Engineer: The target is a DUF6876 family protein from Chryseobacterium: MMVRKALKNSANDLYDFYQYPEELHSYRGLISITLGIHDLITEENCSWILDVILENQQTLSDHNIQIWELYRIGQDTFNLTGSTDNGEVIFTCENQKFKSFWDYLQIIKKGYLLCLPVERNIY

The starting binder is a nanobody: QVQLVESGGGLVQAGGTLKLSCAASGSTLGFLYMAWYRQAPGKQRELVASITFLGRTAYADSVKGRFTISKDNAENTLYLRMNSLKPEDTAVYYCKANGYSGEGLPDYWGQGTQVTVSS

Backbone model:
Amino acid sequence: MMVRKALKNSANDLYDFYQYPEELHSYRGLISITLGIHDLITEENCSWILDVILENQQTLSDHNIQIWELYRIGQDTFNLTGSTDNGEVIFTCENQKFKSFWDYLQIIKKGYLLCLPVERNIY
Amino acid sequence: QVQLVESGGGLVQAGGTLKLSCAASGSTLGFLYMAWYRQAPGKQRELVASITFLGRTAYADSVKGRFTISKDNAENTLYLRMNSLKPEDTAVYYCKANGYSGEGLPDYWGQGTQVTVSS
């Protein structure tokens, strides 16, 4: 997990104020997303991350808890990984072109819900 | 209630072209995976072509370069364009889709459409 040591600025710190359950949103008729995820993908233009998550669920859905991490590796270049709750990497998508102010983002998949880390225990 | 209905089959001479369609209906249709299968008399049903949620395609070796799978999300329709048809392509062609809901990856199948390729 060497790339985590280089990360300095997390999007999760910008979106850490979701403290109460809210009505869930449907994403593409396939999965529920929290208000935090909805706001994140709208404001940061990063819905493509959710699309990659969904694209791979035919093979990954047996992992009920998935930790999805986007992390910077260059100026406008990121890697995306999916891991189990135990830290086993089960998916990698490298060299993604993406522009953001921040260097790191974690999204949690709990069954058929996507949420931010701050929301993990609310739902 | 998801329903899949195939059309576009028929009789065609070897070397010909057909375009199969599969119309999907039901409330709020999201599919992670759609595919065409075929079954010739006395044989097992086999995968012909598939397309993922983001549009990545795969083909059986026997049809690569001749068949093209595609989908129209606005019309909720799956297509198979079949070029350079051979007698060995004769089969019933089935549309398959996989949903993604709180109970897993349910399979939906159409009733099939016959394709007959004469020599």
């Amino acid at each position: 997990m060497m790339v985590r040591k280089a990360l300095k600025n997390s999007a999760n710190d910008l979106y850490d104020f979701y403290q109460y359950p809210e009505e869930l949103h449907s994403y593409r008729g396939l999965i529920s997303i929290t208000l935090g995820i909805h706001d994140l993908i709208t404001e940061e233009n990063c819905s493509w991350i959710l699309d990659v998550i969904l694209e791979n669920q035919q093979t990954l859905s047996d992992h009920n808890i998935q930790i999805w991490e986007l992390y910077r590796i260059g100026q406008d270049t990121f890697n995306l990984t999916g891991s189990t709750d135990n830290g086993e990497v089960i998916f990698t998508c490298e060299n993604q072109k993406f522009k953001s102010f921040w260097d790191y983002l974690q999204i949690i998949k709990k069954g058929y819900l996507l949420c931010l880390p701050v929301e993990r225990n609310i739902y | 209630q998801v329903q899949l209905v195939e059309s576009g089959g028929g009789l065609v001479q070897a070397g010909g072209t057909l375009k199969l369609s599969c119309a999907a209906s039901g409330s709020t249709l999201g599919f992670l995976y759609m595919a065409w299968y075929r079954q010739a008399p006395g044989k097992q049903r086999e995968l012909v072509a598939s397309i993922t949620f983001l549009g990545r395609t795969a083909y059986a070796d026997s049809v690569k370069g001749r068949f093209t799978i595609s989908k129209d999300n606005a019309e909720n329709t799956l297509y198979l364009r079949m070029n350079s048809l051979k007698p060995e392509d004769t089969a019933v062609y089935y549309c398959k889709a996989n949903g993604y809901s709180g109970e897993g990856l349910p399979d939906y199948w159409g009733q099939g459409t016959q394709v007959t390729v004469s020599s």

Where do they meet?

Analyst: The target site includes helical residues Asp51, Leu54, Glu55, Gln57 and Gln58, strand residues Leu30, Ile31 and Lys109, and loops bearing Arg28, Gly29, Ser61, Gly111 and Tyr112. Numbering is sequential along each chain, with no antibody scheme. All structures and binding effects here are computed, not measured.

Engineer: What does the binder edit Asn98His do in CDR3?

Analyst: Asn98 only grazes target Gln58. The mutant is predicted to bind much more weakly than the starting design, which remains the parent. No reliable pose emerges, so it is only a guess that the ring is too bulky here.

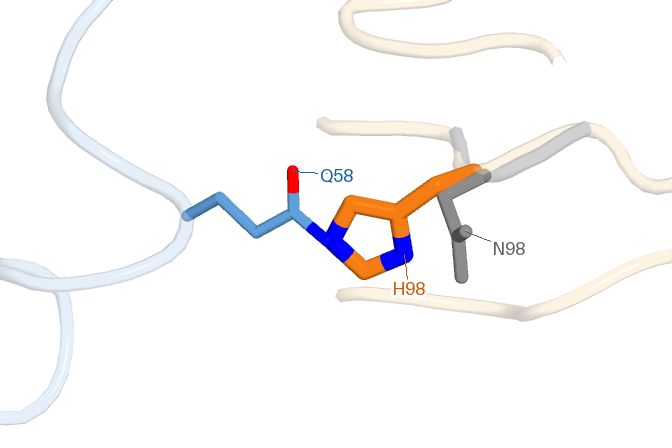
Asn98His beside target Gln58, with the old side chain gray, the new one orange and the target blue. The close-ups each come from a single predicted structure, whose polar contacts are dashed; the text counts only contacts that most of the models share.

Engineer: What about Leu54Ile, Arg56Lys and Ser101Leu together?

Analyst: In CDR2, binder Leu54 rests against target Glu55 and hydrogen-bonds to it through the backbone, while Arg56 forms a salt bridge with it. In CDR3, Ser101 makes a backbone hydrogen bond to target Tyr112. Predicted affinity falls. The hold on Glu55 may suffer, but the pose is uncertain and no single edit can be blamed.

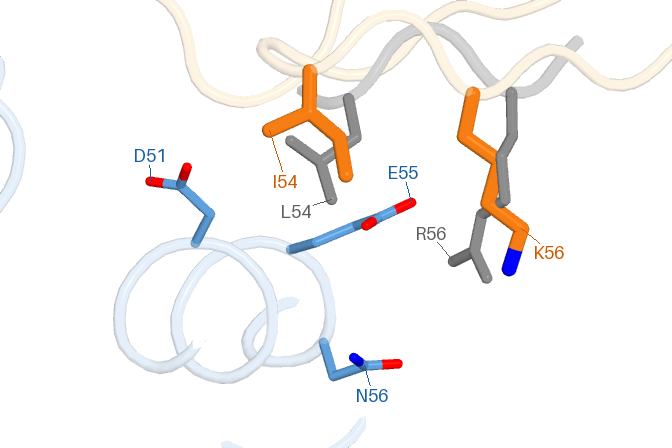
Leu54Ile and Arg56Lys near target Asp51, Glu55 and Asn56.

Engineer: And Phe31Leu, Leu54Asn and Ser101Gly?

Analyst: Phe31 in CDR1 brushes target Leu30, while binder Leu54 and Ser101 engage target Glu55 and Tyr112. The combination is expected to reduce affinity greatly. Lost hydrophobic surface or a looser CDR3 could contribute, though there is no dependable pose to check.

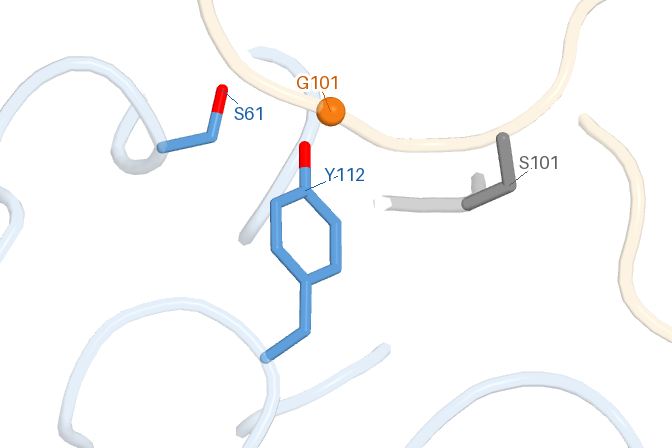
Ser101Gly laid onto the parent's pose, near target Ser61 and Tyr112.

Engineer: How does Pro106Val fare?

Analyst: Pro106 in CDR3 has no lasting contact with the target. Predicted affinity rises sharply, and this mutant becomes the parent. Valine makes no lasting contact either, but binder Gly30 gains a backbone-to-backbone hydrogen bond with target Gly29, and Thr52 settles against target Glu55. Binder Phe53 and Leu54 lose their backbone bonds to Glu55, and Tyr100 leaves target Leu30. The benefit seems indirect, perhaps from freeing the loop of proline's constraint.

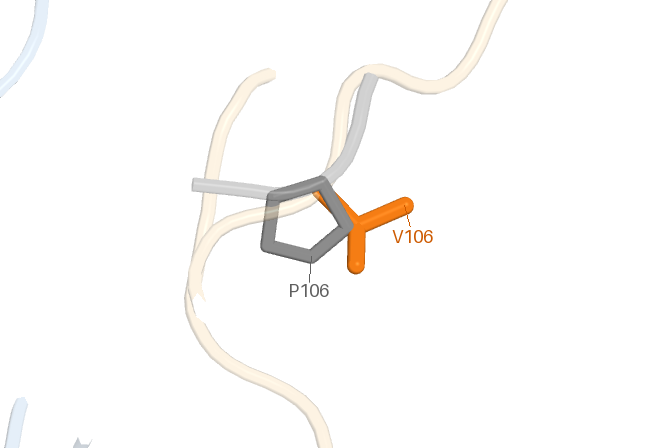
Pro106Val, with the old binder laid onto the new pose and no target residue close enough to draw.

Engineer: What comes of Ala58Ser, Glu103Asp and Gly104Arg?

Analyst: None of the old residues, in CDR2 and CDR3, touches the target steadily. The mutant is predicted to bind more tightly, so all three edits carry forward. Asp103 lies against target Gly111 and hydrogen-bonds to the backbone of target Tyr112, a residue that binder Leu29 now also touches. Ser58 and Arg104 make no steady contact. The shorter acid may suit this loop, but its share of the gain is not isolated.

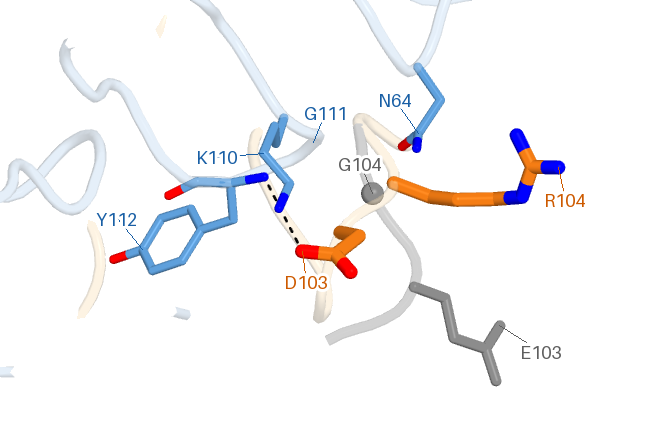
Glu103Asp and Gly104Arg near target Asn64, Lys110, Gly111 and Tyr112.

Engineer: And Tyr33Phe in CDR1?

Analyst: Tyr33 leans on target Gln58. Predicted affinity is essentially unchanged, and the parent keeps tyrosine. Phenylalanine makes the same contact, suggesting that the hydroxyl adds little.

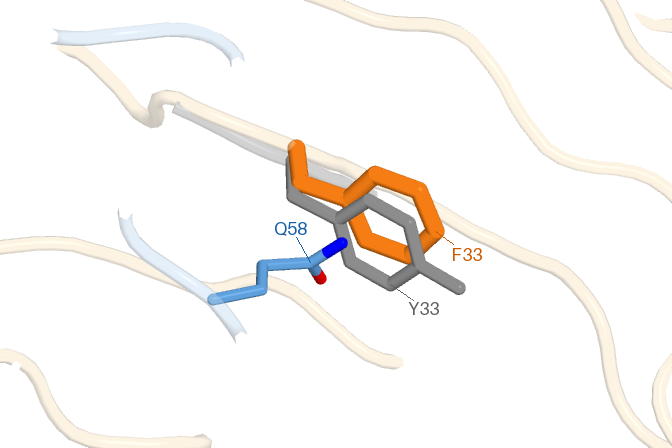
Tyr33Phe beside target Gln58.

Engineer: What happens with Tyr100Arg?

Analyst: Tyr100 in CDR3 sits against target Ile31 and Tyr112 and hydrogen-bonds to Lys109. The edit is expected to reduce affinity greatly. Arginine still touches Tyr112 and bonds to target Ser32, but gives up Ile31 and Lys109. The pose shifts, adding hydrogen bonds from around CDR2 to the helix while losing other contacts, including binder Asn98's bond to target Gln58. A flexible cation probably cannot replace the ring on this partly hydrophobic patch beside a lysine.

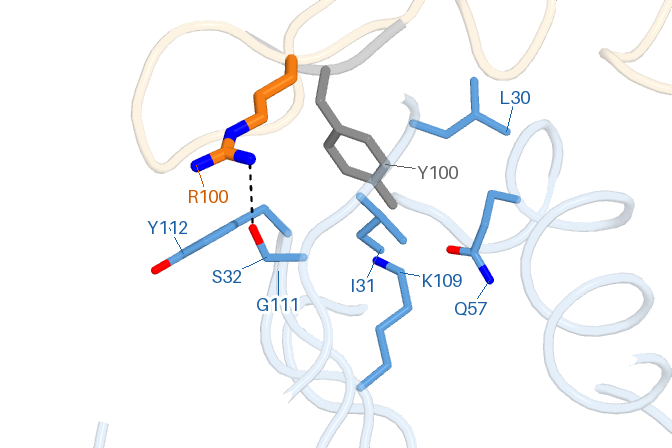
Tyr100Arg among target Ile31, Ser32, Lys109 and Tyr112.

Engineer: What about Leu32Gln?

Analyst: Leu32 in CDR1 nestles against target Leu30 and Leu54. Predicted affinity falls steeply. Glutamine hardly reaches either leucine, and binder Asp103 loses its contacts with target Gly111 and Tyr112. A polar amide is probably a poor match for this greasy surface.

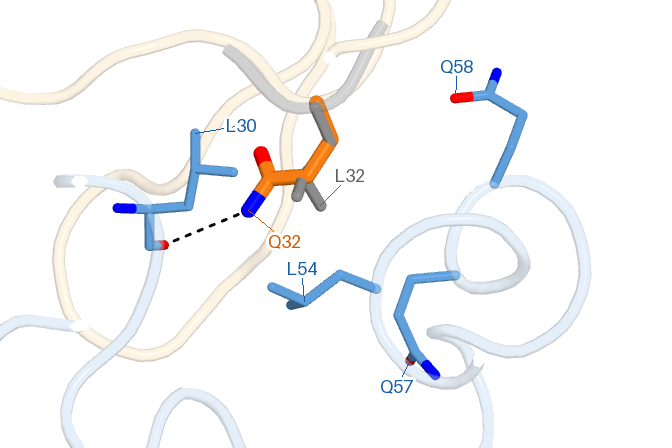
Leu32Gln near target Leu30, Leu54, Gln57 and Gln58.

Engineer: And Asp103Gly?

Analyst: Asp103 touches target Gly111 and bonds to the Tyr112 backbone. This mutant is predicted to bind far more weakly. Glycine only skims both, and binder Leu29 loses Tyr112 too. As a lone edit, it supports the idea that aspartate anchors CDR3 to this target loop, although added flexibility may also matter.

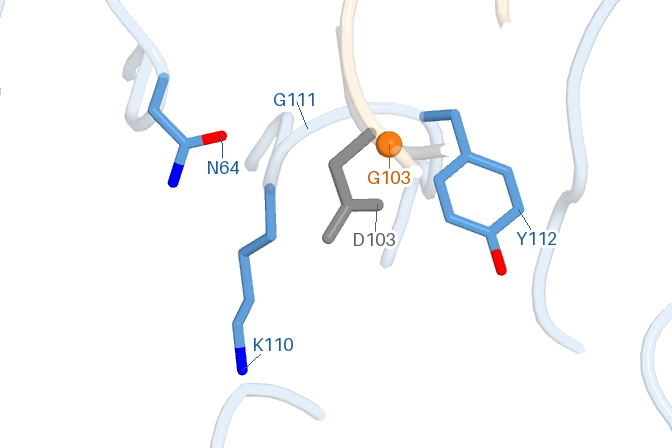
Asp103Gly near target Asn64, Lys110, Gly111 and Tyr112.

Engineer: What does Leu29Thr do?

Analyst: Leu29 in CDR1 rests on target Tyr112. The edit is expected to enhance affinity and joins the parent. Threonine keeps the same contact, so the contacts do not explain the gain. A smaller side chain may simply fit more comfortably.

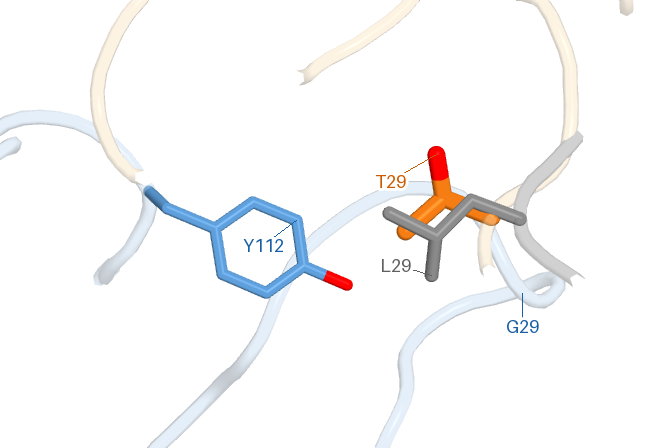
Leu29Thr near target Gly29 and Tyr112.

Engineer: How about Leu105Phe?

Analyst: Leu105 in CDR3 lies against target Gln57 and Ser61. Predicted affinity falls, so leucine stays. Phenylalanine keeps both contacts and adds target Gln58, but its rigid bulk may sit less well on this polar surface.

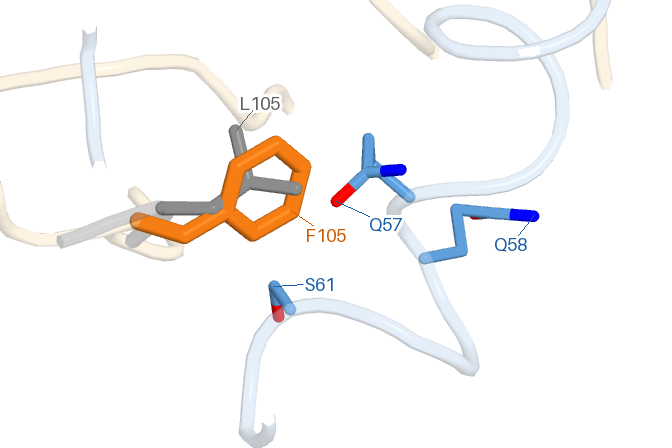
Leu105Phe beside target Gln57, Gln58 and Ser61.

Engineer: And Phe53Tyr in CDR2?

Analyst: Phe53 is surrounded by target Arg28, Leu30, Asp51, Leu54 and Glu55. With tyrosine, the binder is predicted to bind more weakly. The ring retains those neighbours and adds a hydrogen bond to Asp51. Stripping water from the hydroxyl and the carboxylate may cost more than that bond returns.

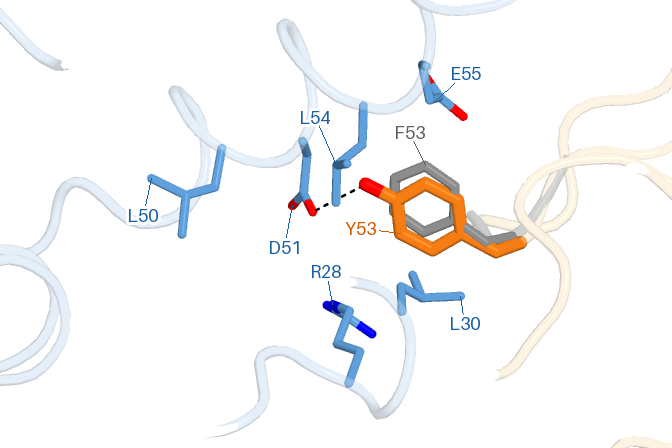
Phe53Tyr among target Arg28, Leu30, Asp51, Leu54 and Glu55.

Engineer: What about combining Tyr33Gln, Phe53His and Tyr100Ser?

Analyst: Tyr33 meets target Gln58, Phe53 spans the patch from target Arg28 to the helix, and Tyr100 engages target Ile31, Lys109 and Tyr112. Predicted affinity falls a long way, and no trustworthy pose remains. Making all three positions more polar plausibly removes much of the packing, but their effects cannot be separated.

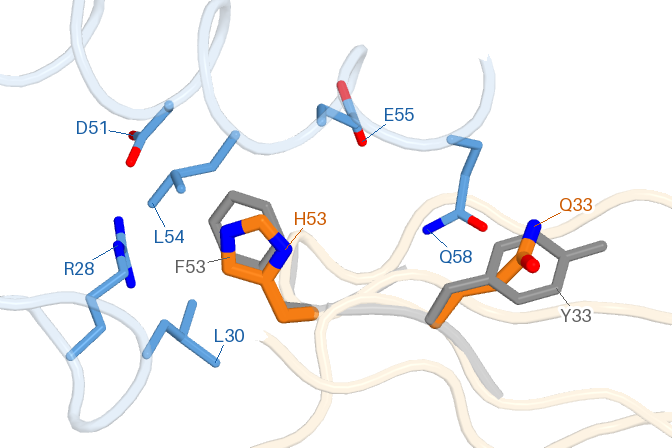
Phe53His and Tyr33Gln laid onto the parent's pose, near target Leu30, Leu54, Glu55 and Gln58.

Engineer: And Gly30Arg, Phe53Arg and Tyr100Pro?

Analyst: Gly30 in CDR1 pairs its backbone with target Gly29, while the two binder rings occupy the patches just described. These edits are expected to reduce affinity severely. The pose is unresolved, so lost aromatic packing, repulsion from target Arg28 and a distorted CDR3 are only possibilities.

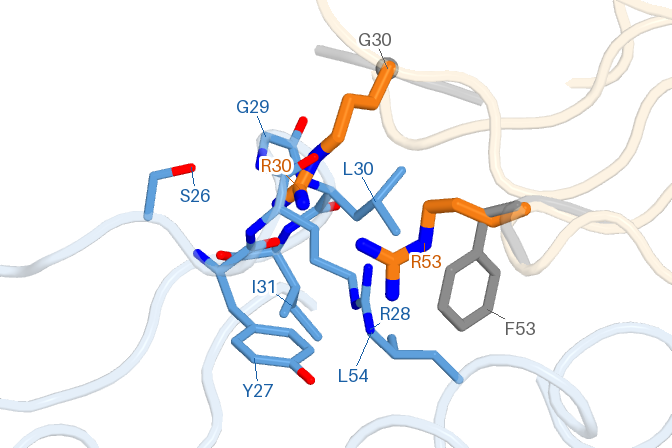
Phe53Arg and Gly30Arg laid onto the parent's pose, near target Arg28, Gly29, Leu30 and Leu54.

Engineer: What follows from Phe31Trp, Leu54His and Asn98Gln?

Analyst: In this parent, Phe31 grazes target Leu30, binder Leu54 contacts target Asp51 and Glu55, and Asn98 touches and hydrogen-bonds to target Gln58. The mutant is predicted to bind much more weakly and cannot be placed reliably. Every replacement is larger, so crowding is plausible, with no single culprit established.

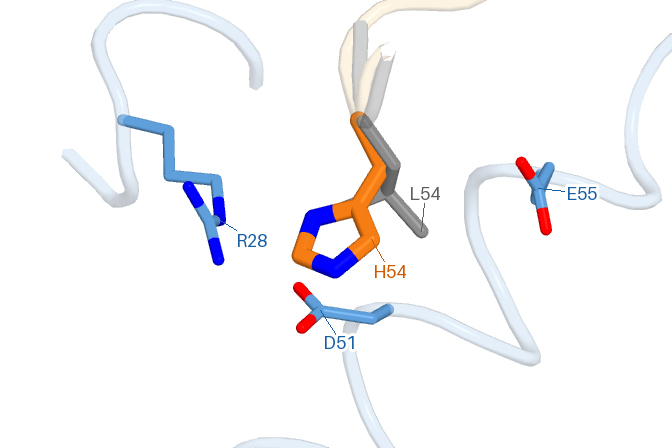
Leu54His laid onto the parent's pose, near target Arg28, Asp51 and Glu55.

Engineer: How does Thr29Phe compare?

Analyst: Thr29 touches target Tyr112. The edit is expected to reduce affinity. Phenylalanine reaches target Leu30 and Ile31 as well, but binder Asp103 trades its Gly111 contact and its bond to the Tyr112 backbone for simple packing against Tyr112. The ring may disturb that anchor, consistent with threonine also outperforming leucine.

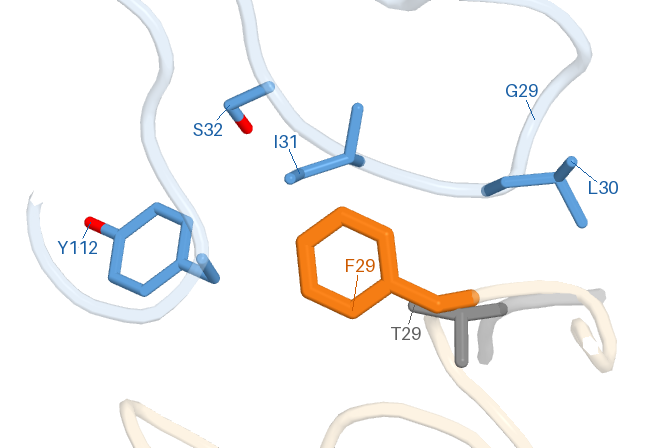
Thr29Phe near target Leu30, Ile31 and Tyr112.

Engineer: And Leu32Thr?

Analyst: Leu32 here contacts target Leu30, Leu54 and Gln57. Predicted affinity falls. Threonine retains only Leu30, probably because it is too short to span the patch. Together with the glutamine mutant, this suggests that both reach and hydrophobicity matter.

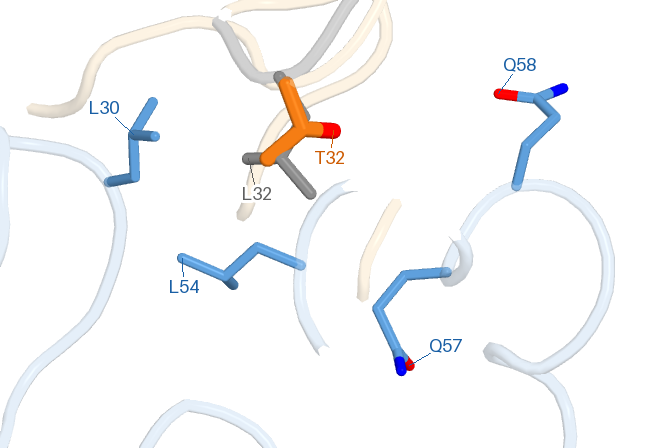
Leu32Thr near target Leu30, Leu54, Gln57 and Gln58.

Engineer: Which design is best overall?

Analyst: The one carrying Leu29Thr, Ala58Ser, Glu103Asp, Gly104Arg and Pro106Val, which has a confidently modelled interface and is predicted to bind far more tightly than the start: QVQLVESGGGLVQAGGTLKLSCAASGSTTGFLYMAWYRQAPGKQRELVASITFLGRTSYADSVKGRFTISKDNAENTLYLRMNSLKPEDTAVYYCKANGYSGDRLVDYWGQGTQVTVSS

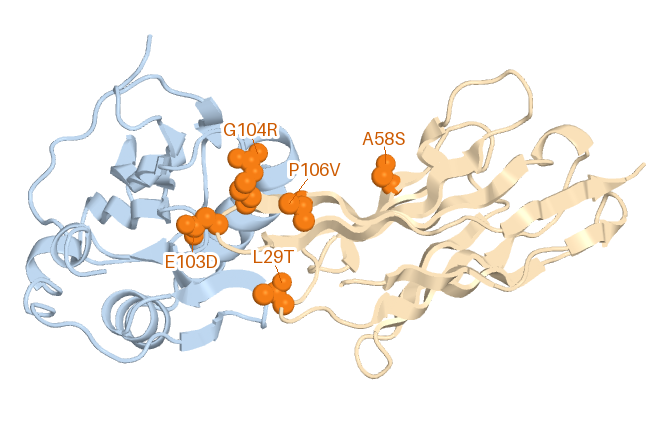
The final complex, with the target pale blue, the binder pale orange and side chains that differ from the start as orange spheres.

Engineer: What does this target want from a binder?

Analyst: The predictions favor a hydrophobic centre, with binder Leu32 and Phe53 covering target Leu30 and Leu54, and Tyr100 against target Ile31 and Tyr112. Beside it, they favor aspartate at 103 to bond with the Tyr112 backbone, and a small residue such as threonine at 29. Valine is preferred over proline at 106, apparently indirectly, and either tyrosine or phenylalanine serves at 33.

The best model also holds target Glu55 with binder Thr52, Leu54 and Arg56, target Gln58 with Asn98, and target Gly29 with Gly30, though of these only position 98 is edited alone. The predictions argue against polar residues at 32, arginine at 100, histidine at 98, glycine at 103, a ring hydroxyl at 53 and phenylalanine at 29 or 105. Those last three each add contacts, yet lower predicted affinity.